# Reading a minibinder interface, one side chain at a time

The target is a TerB family tellurite resistance protein from Bacteroidales, or possibly one domain of it. The binder is a helical, 64-residue minibinder.

Target sequence: MLQQRKKDYLIRLLEELMKSIHKLVDKREKLSPAEREGILNDAFTFFVTNFEVTESDTIDDLSEKIPDVELLEQYARLLMIRSDESDTLNTPDLKRALQIVEYLEAADKTYSWDKVVLREDILHRLDSSNQVNSI

Starting binder: SALKRAQEAAFDLADQLREEMKARGKTRQQFIKFGAEFMKLYEAMEKDGLSYEELARQLRAAAQ

Here is the predicted structure of the unmutated complex.
């Protein structure tokens, strides 16, 4: 069946997108604002176009639309990175990323050590909201 | 079966064009946009009856 070939192609394309995302987060890379926006937008467009995700999807909606655990994890990472690129605290993106990680930990018991690192990264960003505490 | 052969040919063409783009030194962003275009055209072949010939024409244009 051709569906495995299609899935393999989607995974390969996402891997290339995530390599570009890695360049976006690497401070040694000199990327223009347009390049940074384009990289991030291409990655979100991948998920919108191929899985019909929306900004209003619940975790139940997301898990149904993106049934592959590796793809769903990358969507959570993408939300975290979008938060990092924002000039303001993006608590909705971070809370959604955390919900995804919690879903993945419940769905796949062998997945947990990678999720612990991602979970801690998300929680650190949420705790950084304390930076808005004025002295 | 004819549809399945067209779908297999579409993947084979995408692989061929990707190798040609690599040889020409295309950037990662150009590969990403090519891949996105392929998936759009492939879905049109699956859902809307887009022919292999029309997919191939548009995909070759995207590889430029």
């Amino acid at each position: 069946m051709l569906q495995q070939r299609k899935k393999d192609y989607l995974i390969r394309l996402l891997e290339e997108l995530m390599k570009s995302i890695h360049k976006l987060v690497d401070k040694r890379e000199k990327l223009s604002p347009a390049e940074r926006e384009g990289i991030l937008n291409d990655a979100f467009t991948f998920f919108v176009t191929n899985f019909e995700v929306t900004e209003s999807d619940t975790i139940d909606d997301l898990s149904e639309k993106i049934p592959d655990v590796e793809l769903l994890e990358q969507y959570a990472r993408l939300l975290m990175i979008r938060s990092d690129e924002s000039d303001t605290l993006n608590t909705p993106d971070l809370k959604r990323a955390l919900q995804i990680v919690e879903y993945l930990e419940a769905a796949d018991k062998t997945y947990s050590w990678d999720k612990v690192v991602l979970r801690e990264d998300i929680l650190h960003r949420l705790d950084s909201s304390n930076q808005v505490n004025s002295i | 079966s004819a549809l399945k052969r067209a779908q297999e040919a579409a993947f084979d063409l995408a692989d061929q064009l990707r190798e040609e783009m690599k040889a020409r030194g295309k950037t990662r962003q150009q590969f990403i946009k090519f891949g996105a275009e392929f998936m759009k055209l492939y879905e049109a072949m699956e859902k809307d009856g887009l022919s292999y010939e029309e997919l191939a024409r548009q995909l070759r244009a995207a590889a430029q």

The target's site is mostly helical. It mixes nonpolar and aromatic residues (Leu2, Tyr9, Leu10, Leu13, Leu17, Phe46) with basic ones (Arg5, Lys6, Arg12, Lys19, Lys23) and acidic ones (Glu16, Asp42, Glu52).

All structures and binding effects here are computed predictions, with nothing measured in a lab. Each design adds one mutation to the reference, meaning the best binder so far, and only improvements carry forward. The first reference is the starting binder, which cannot be placed reliably on the target.

## 1. I32T

Threonine replaces Ile32 in the binder's second helix, where no contacts can yet be assigned. The predicted effect is negative. This design also lacks a dependable placement, so contacts cannot explain the drop.

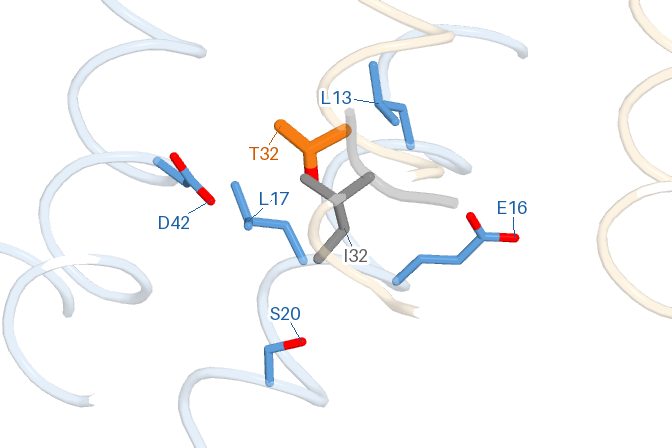
I32T near target Leu13, Glu16 and Leu17, with the old side chain gray, the new one orange and target residues blue. Throughout, dashed lines are the polar contacts of just the one model drawn; the text goes by what most predictions agree on, which may be fewer bonds.

## 2. R28N

Binder Arg28, whose partners are likewise unknown, becomes a shorter, uncharged asparagine. The predicted effect is about neutral. Asn28 rests against target Lys19, but that brings no clear advantage, and the arginine stays.

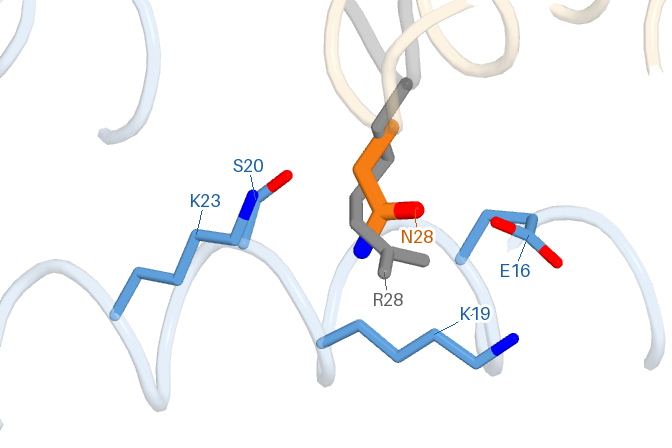
R28N beside target Glu16, Lys19, Ser20 and Lys23.

## 3. E43N

Farther along helix 2, Glu43, also without assignable contacts, becomes asparagine. The predicted effect is strongly positive, and this design becomes the reference.

The binder now has a defined position, with Asn43 hydrogen bonding to target Lys6 and Asn50. A short amide that both donates and accepts hydrogen bonds probably fits this polar spot better than a longer carboxylate.

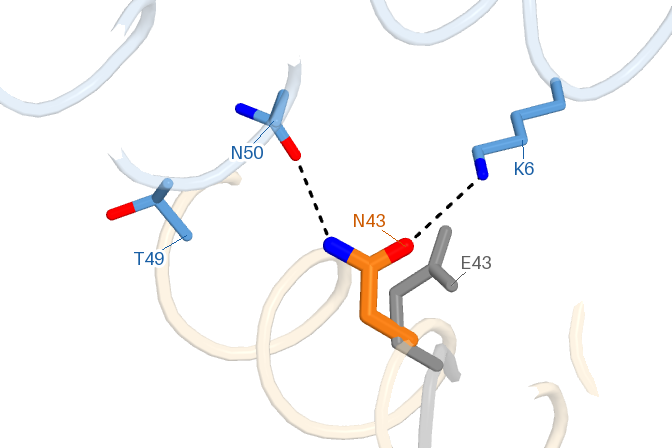
E43N with target Lys6, Thr49 and Asn50.

## 4. F11L

In binder helix 1, Phe11 nestles among target Leu2, Arg5, Lys6 and Tyr9. Swapping it for leucine has a negative predicted effect.

Leu11 reaches only Arg5. Binder Ala14 gains contact with target Tyr9, but binder Glu8 loses Leu2 and binder Arg28 nears the like-charged target Lys23. Leucine seems too small to span the patch the ring covers.

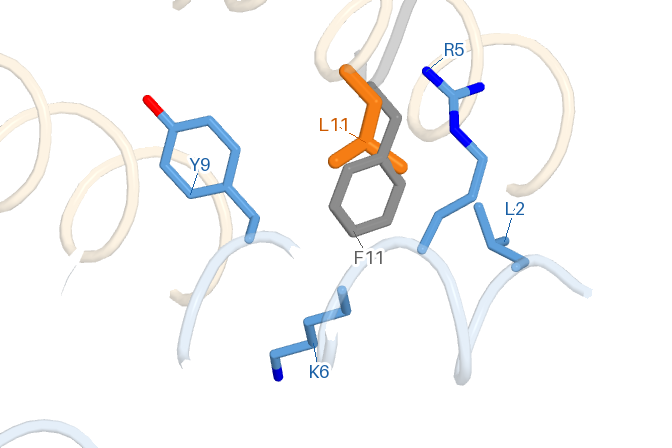
F11L among target Leu2, Arg5, Lys6 and Tyr9.

## 5. F11Y

Tyrosine keeps the ring that Phe11 sets into that patch and adds a hydroxyl. The effect on predicted binding is strongly negative, and the binder's placement becomes uncertain. The hydroxyl may be crowded, or buried without a hydrogen-bond partner.

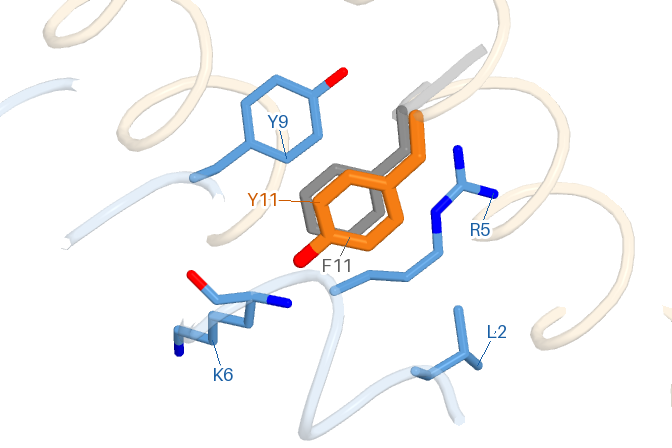
F11Y among target Leu2, Arg5, Lys6 and Tyr9.

## 6. D12Y

Binder Asp12, which forms a salt bridge with target Arg5, becomes tyrosine. The predicted effect comes out negative. Tyr12 only grazes Arg5, apparently a poor substitute for a charge pair.

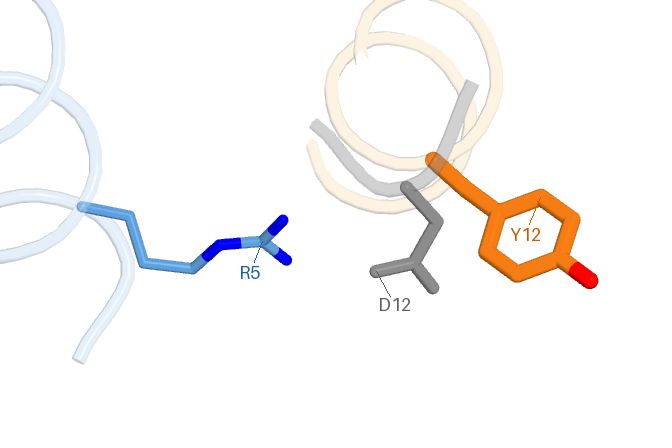
D12Y next to target Arg5.

## 7. F38V

Phe38 in binder helix 2 lies against target Tyr9. With valine in its place, the predicted effect is negative.

Val38 still touches Tyr9, and binder Asp15 gains a salt bridge to target Arg12. However, binder Asn43 loses its hydrogen bond to target Asn50, and binder Arg28 approaches target Lys23. The smaller side chain may let the helix settle less favorably.

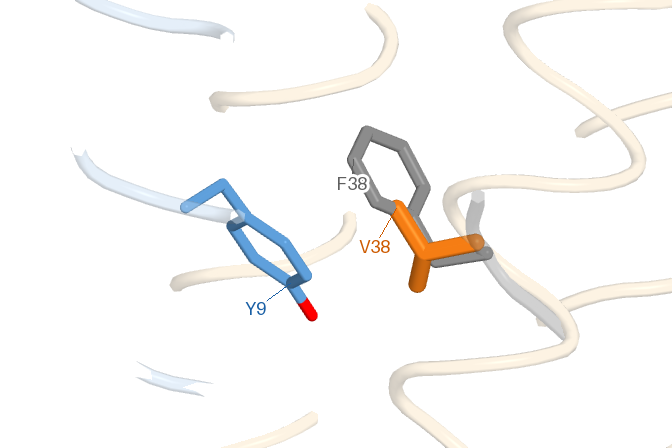
F38V next to target Tyr9.

## 8. K4F

Binder Lys4, in contact with target Leu2, becomes phenylalanine. The predicted effect is negligible, so the lysine stays. Phe4 touches the same leucine, while binder Arg28 again nears target Lys23. This peripheral position seems to accept either side chain.

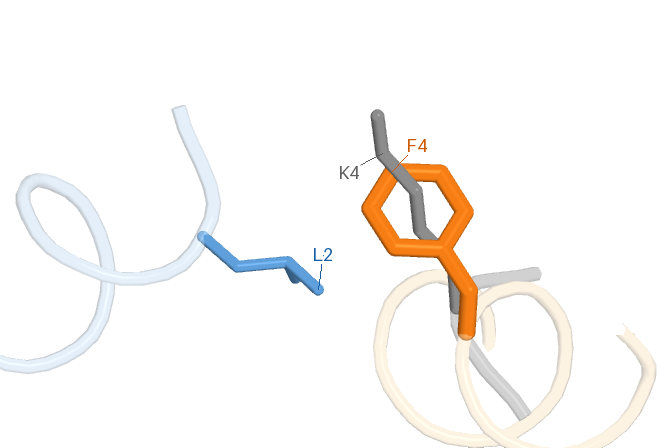
K4F beside target Leu2.

## 9. M39N

Binder Met39 fits against target Lys6, Tyr9 and Leu10. Changing it to asparagine has a large negative predicted effect and leaves no trustworthy bound arrangement. A short polar amide probably cannot fill the space occupied by methionine's flexible, nonpolar chain.

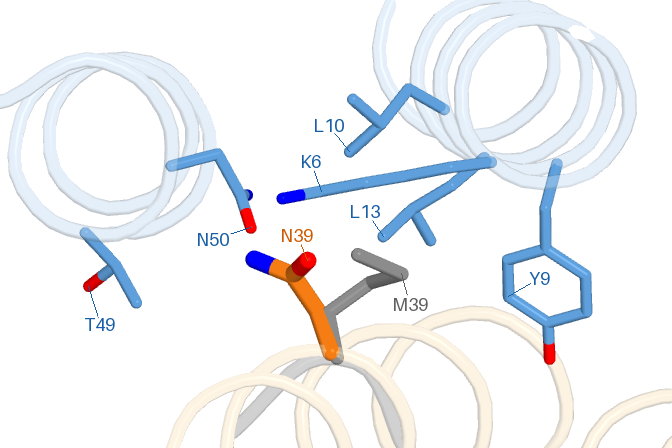
M39N laid onto the reference's pose, near target Lys6, Tyr9, Leu10 and Leu13.

## 10. R28L

In the current reference, binder Arg28 forms a salt bridge with target Glu16 but also lies against the positively charged target Lys19. Leucine here has a positive predicted effect, and the mutation joins E43N in the reference.

Leu28 contacts both Glu16 and Lys19, and binder Arg18 takes over the salt bridge to Glu16. Binder Gln29 gains a hydrogen bond to target Ser20 and binder Ala14 meets target Tyr9, although binder Lys33 loses its salt bridge to target Asp42.

Leucine likely relieves charge repulsion while covering the carbon stems of two charged residues. Removing the charge may not suffice, since asparagine makes little difference in the starting binder.

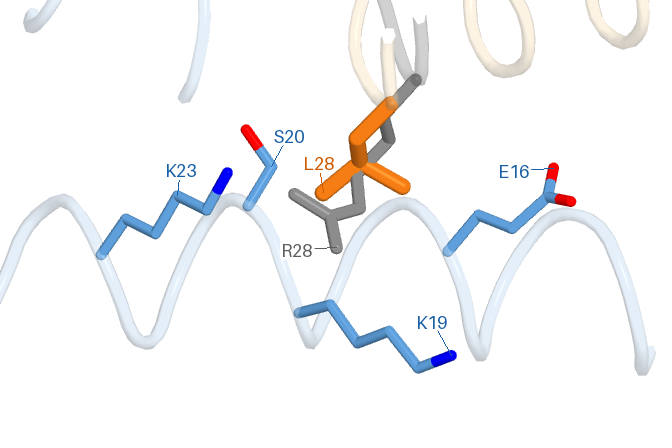
R28L with target Glu16, Lys19, Ser20 and Lys23.

## 11. Q7V

Valine replaces Gln7, a helix 1 residue touching target Leu2. The predicted effect is sharply negative.

Val7 keeps that contact, but the binder's Phe11, Ala14 and Asn43 lose their links to target Leu2, Tyr9 and Asn50, respectively. Valine branches close to the backbone and is less comfortable in helices, so it may disturb how the whole binder sits.

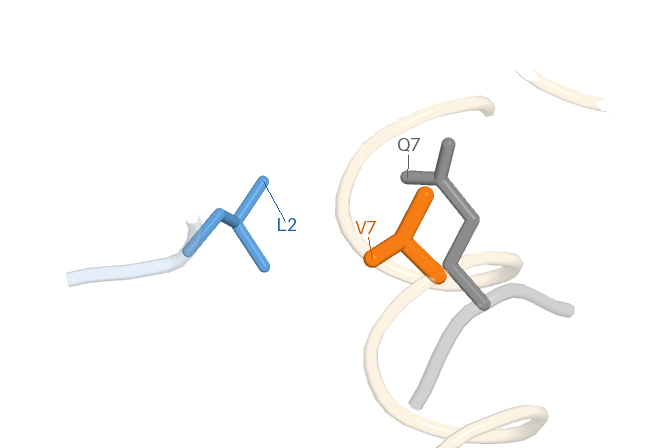
Q7V beside target Leu2.

## 12. F38W

Binder Phe38, the neighbor of target Tyr9, grows into tryptophan. The result is a strongly negative predicted effect, with no reliable docking. The double ring may be too bulky. Together with the valine design, this suggests a space sized for phenylalanine.

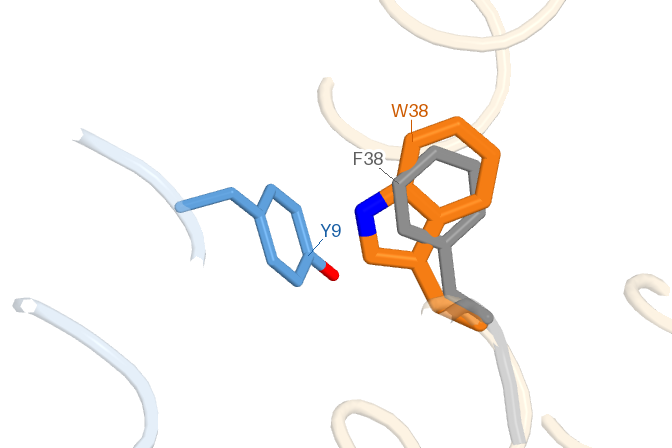
F38W laid onto the reference's pose, beside target Tyr9.

## 13. F11K

Lysine replaces the binder's Phe11 ring amid target Leu2, Arg5, Lys6 and Tyr9. The predicted effect is heavily negative, and the binder has no clear placement. Losing the ring while adding positive charge near Arg5 and Lys6 plausibly imposes a double penalty.

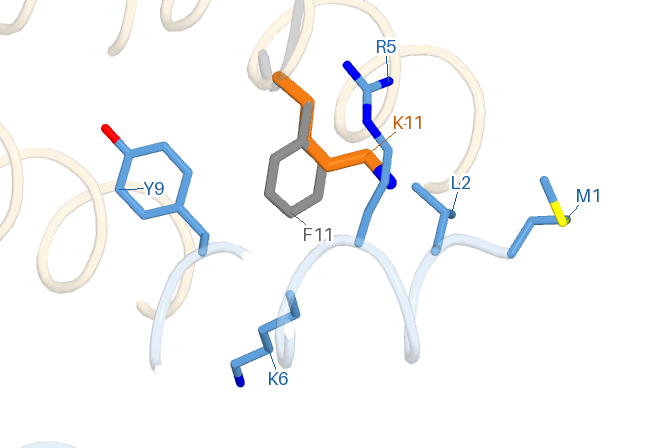
F11K laid onto the reference's pose, among target Leu2, Arg5, Lys6 and Tyr9.

## 14. L28A

Binder Leu28, lying across target Glu16 and Lys19, is trimmed to alanine. The predicted effect is large and negative.

Ala28 only brushes target Glu16 and Ser20. Binder Ala14 loses target Tyr9, and binder Gln29 loses its hydrogen bond to Ser20. Position 28 appears to need reach as well as nonpolar character.

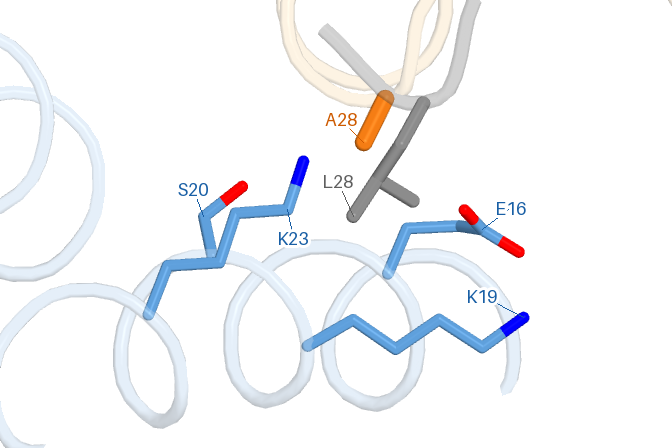
L28A with target Glu16, Lys19, Ser20 and Lys23.

## 15. I32V

Binder Ile32 sits against target Glu16 and Leu17, and valine shortens it by one carbon. The predicted effect is strongly negative. Val32 keeps both partners, so the contacts do not explain the size of the loss, though looser packing is possible.

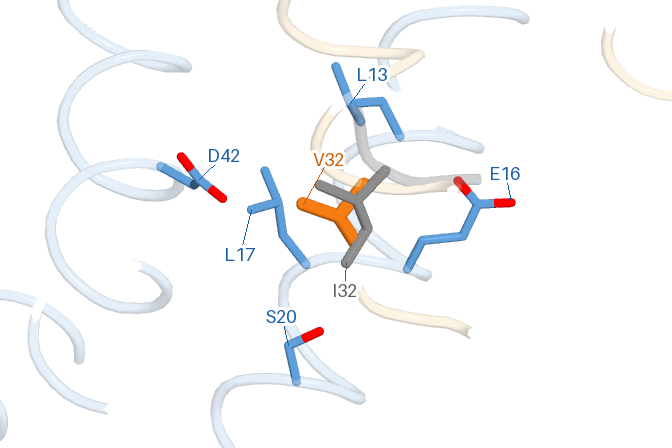
I32V near target Leu13, Glu16, Leu17 and Asp42.

## 16. A36L

Binder Ala36, which only just reaches target Leu13, becomes leucine. The predicted effect is positive, and the mutation is kept.

Leu36 meets target Asp42, Thr45 and Phe46. Binder Ile32 now also touches Asp42, binder Lys33 regains its salt bridge there, and binder Asn43 adds a hydrogen bond to the backbone of target Thr49. The larger side chain probably fills a gap and seats helix 2 against this stretch of the target.

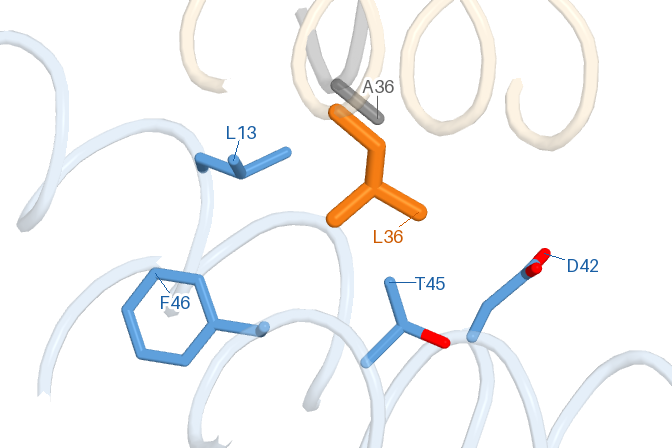
A36L with target Leu13, Asp42, Thr45 and Phe46.

## What this target wants from a binder

The best design combines E43N, R28L and A36L. Its predicted binding is far better than the starting binder's, and its interface is modelled with confidence.

Final binder: SALKRAQEAAFDLADQLREEMKARGKTLQQFIKFGLEFMKLYNAMEKDGLSYEELARQLRAAAQ

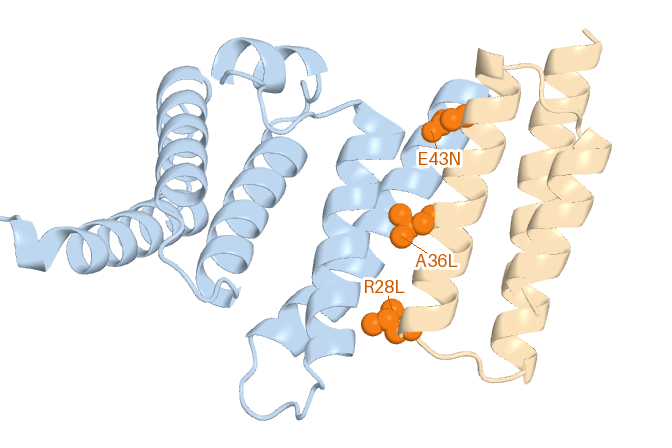
The final complex, with the target pale blue, the binder pale orange and the side chains changed from the start as orange spheres.

The predictions favor a closely fitted nonpolar core. The binder's Phe11, Phe38 and Met39 gather around target Tyr9, while its Leu28, Ile32 and Leu36 form a ridge along helix 2. Positions 11 and 38 do best with phenylalanine among the residues tried, position 39 with a long nonpolar chain, and the ridge with large aliphatic ones.

Around that core, they favor polar binder residues with matching partners: Asn43 for target Lys6 and Asn50, and Asp12 for target Arg5. Glutamine is preferred to valine at binder position 7, while position 4 tolerates lysine or phenylalanine.

The predictions argue against shrinking the core side chains, making them polar or charged, enlarging position 38 to tryptophan, or leaving glutamate at 43.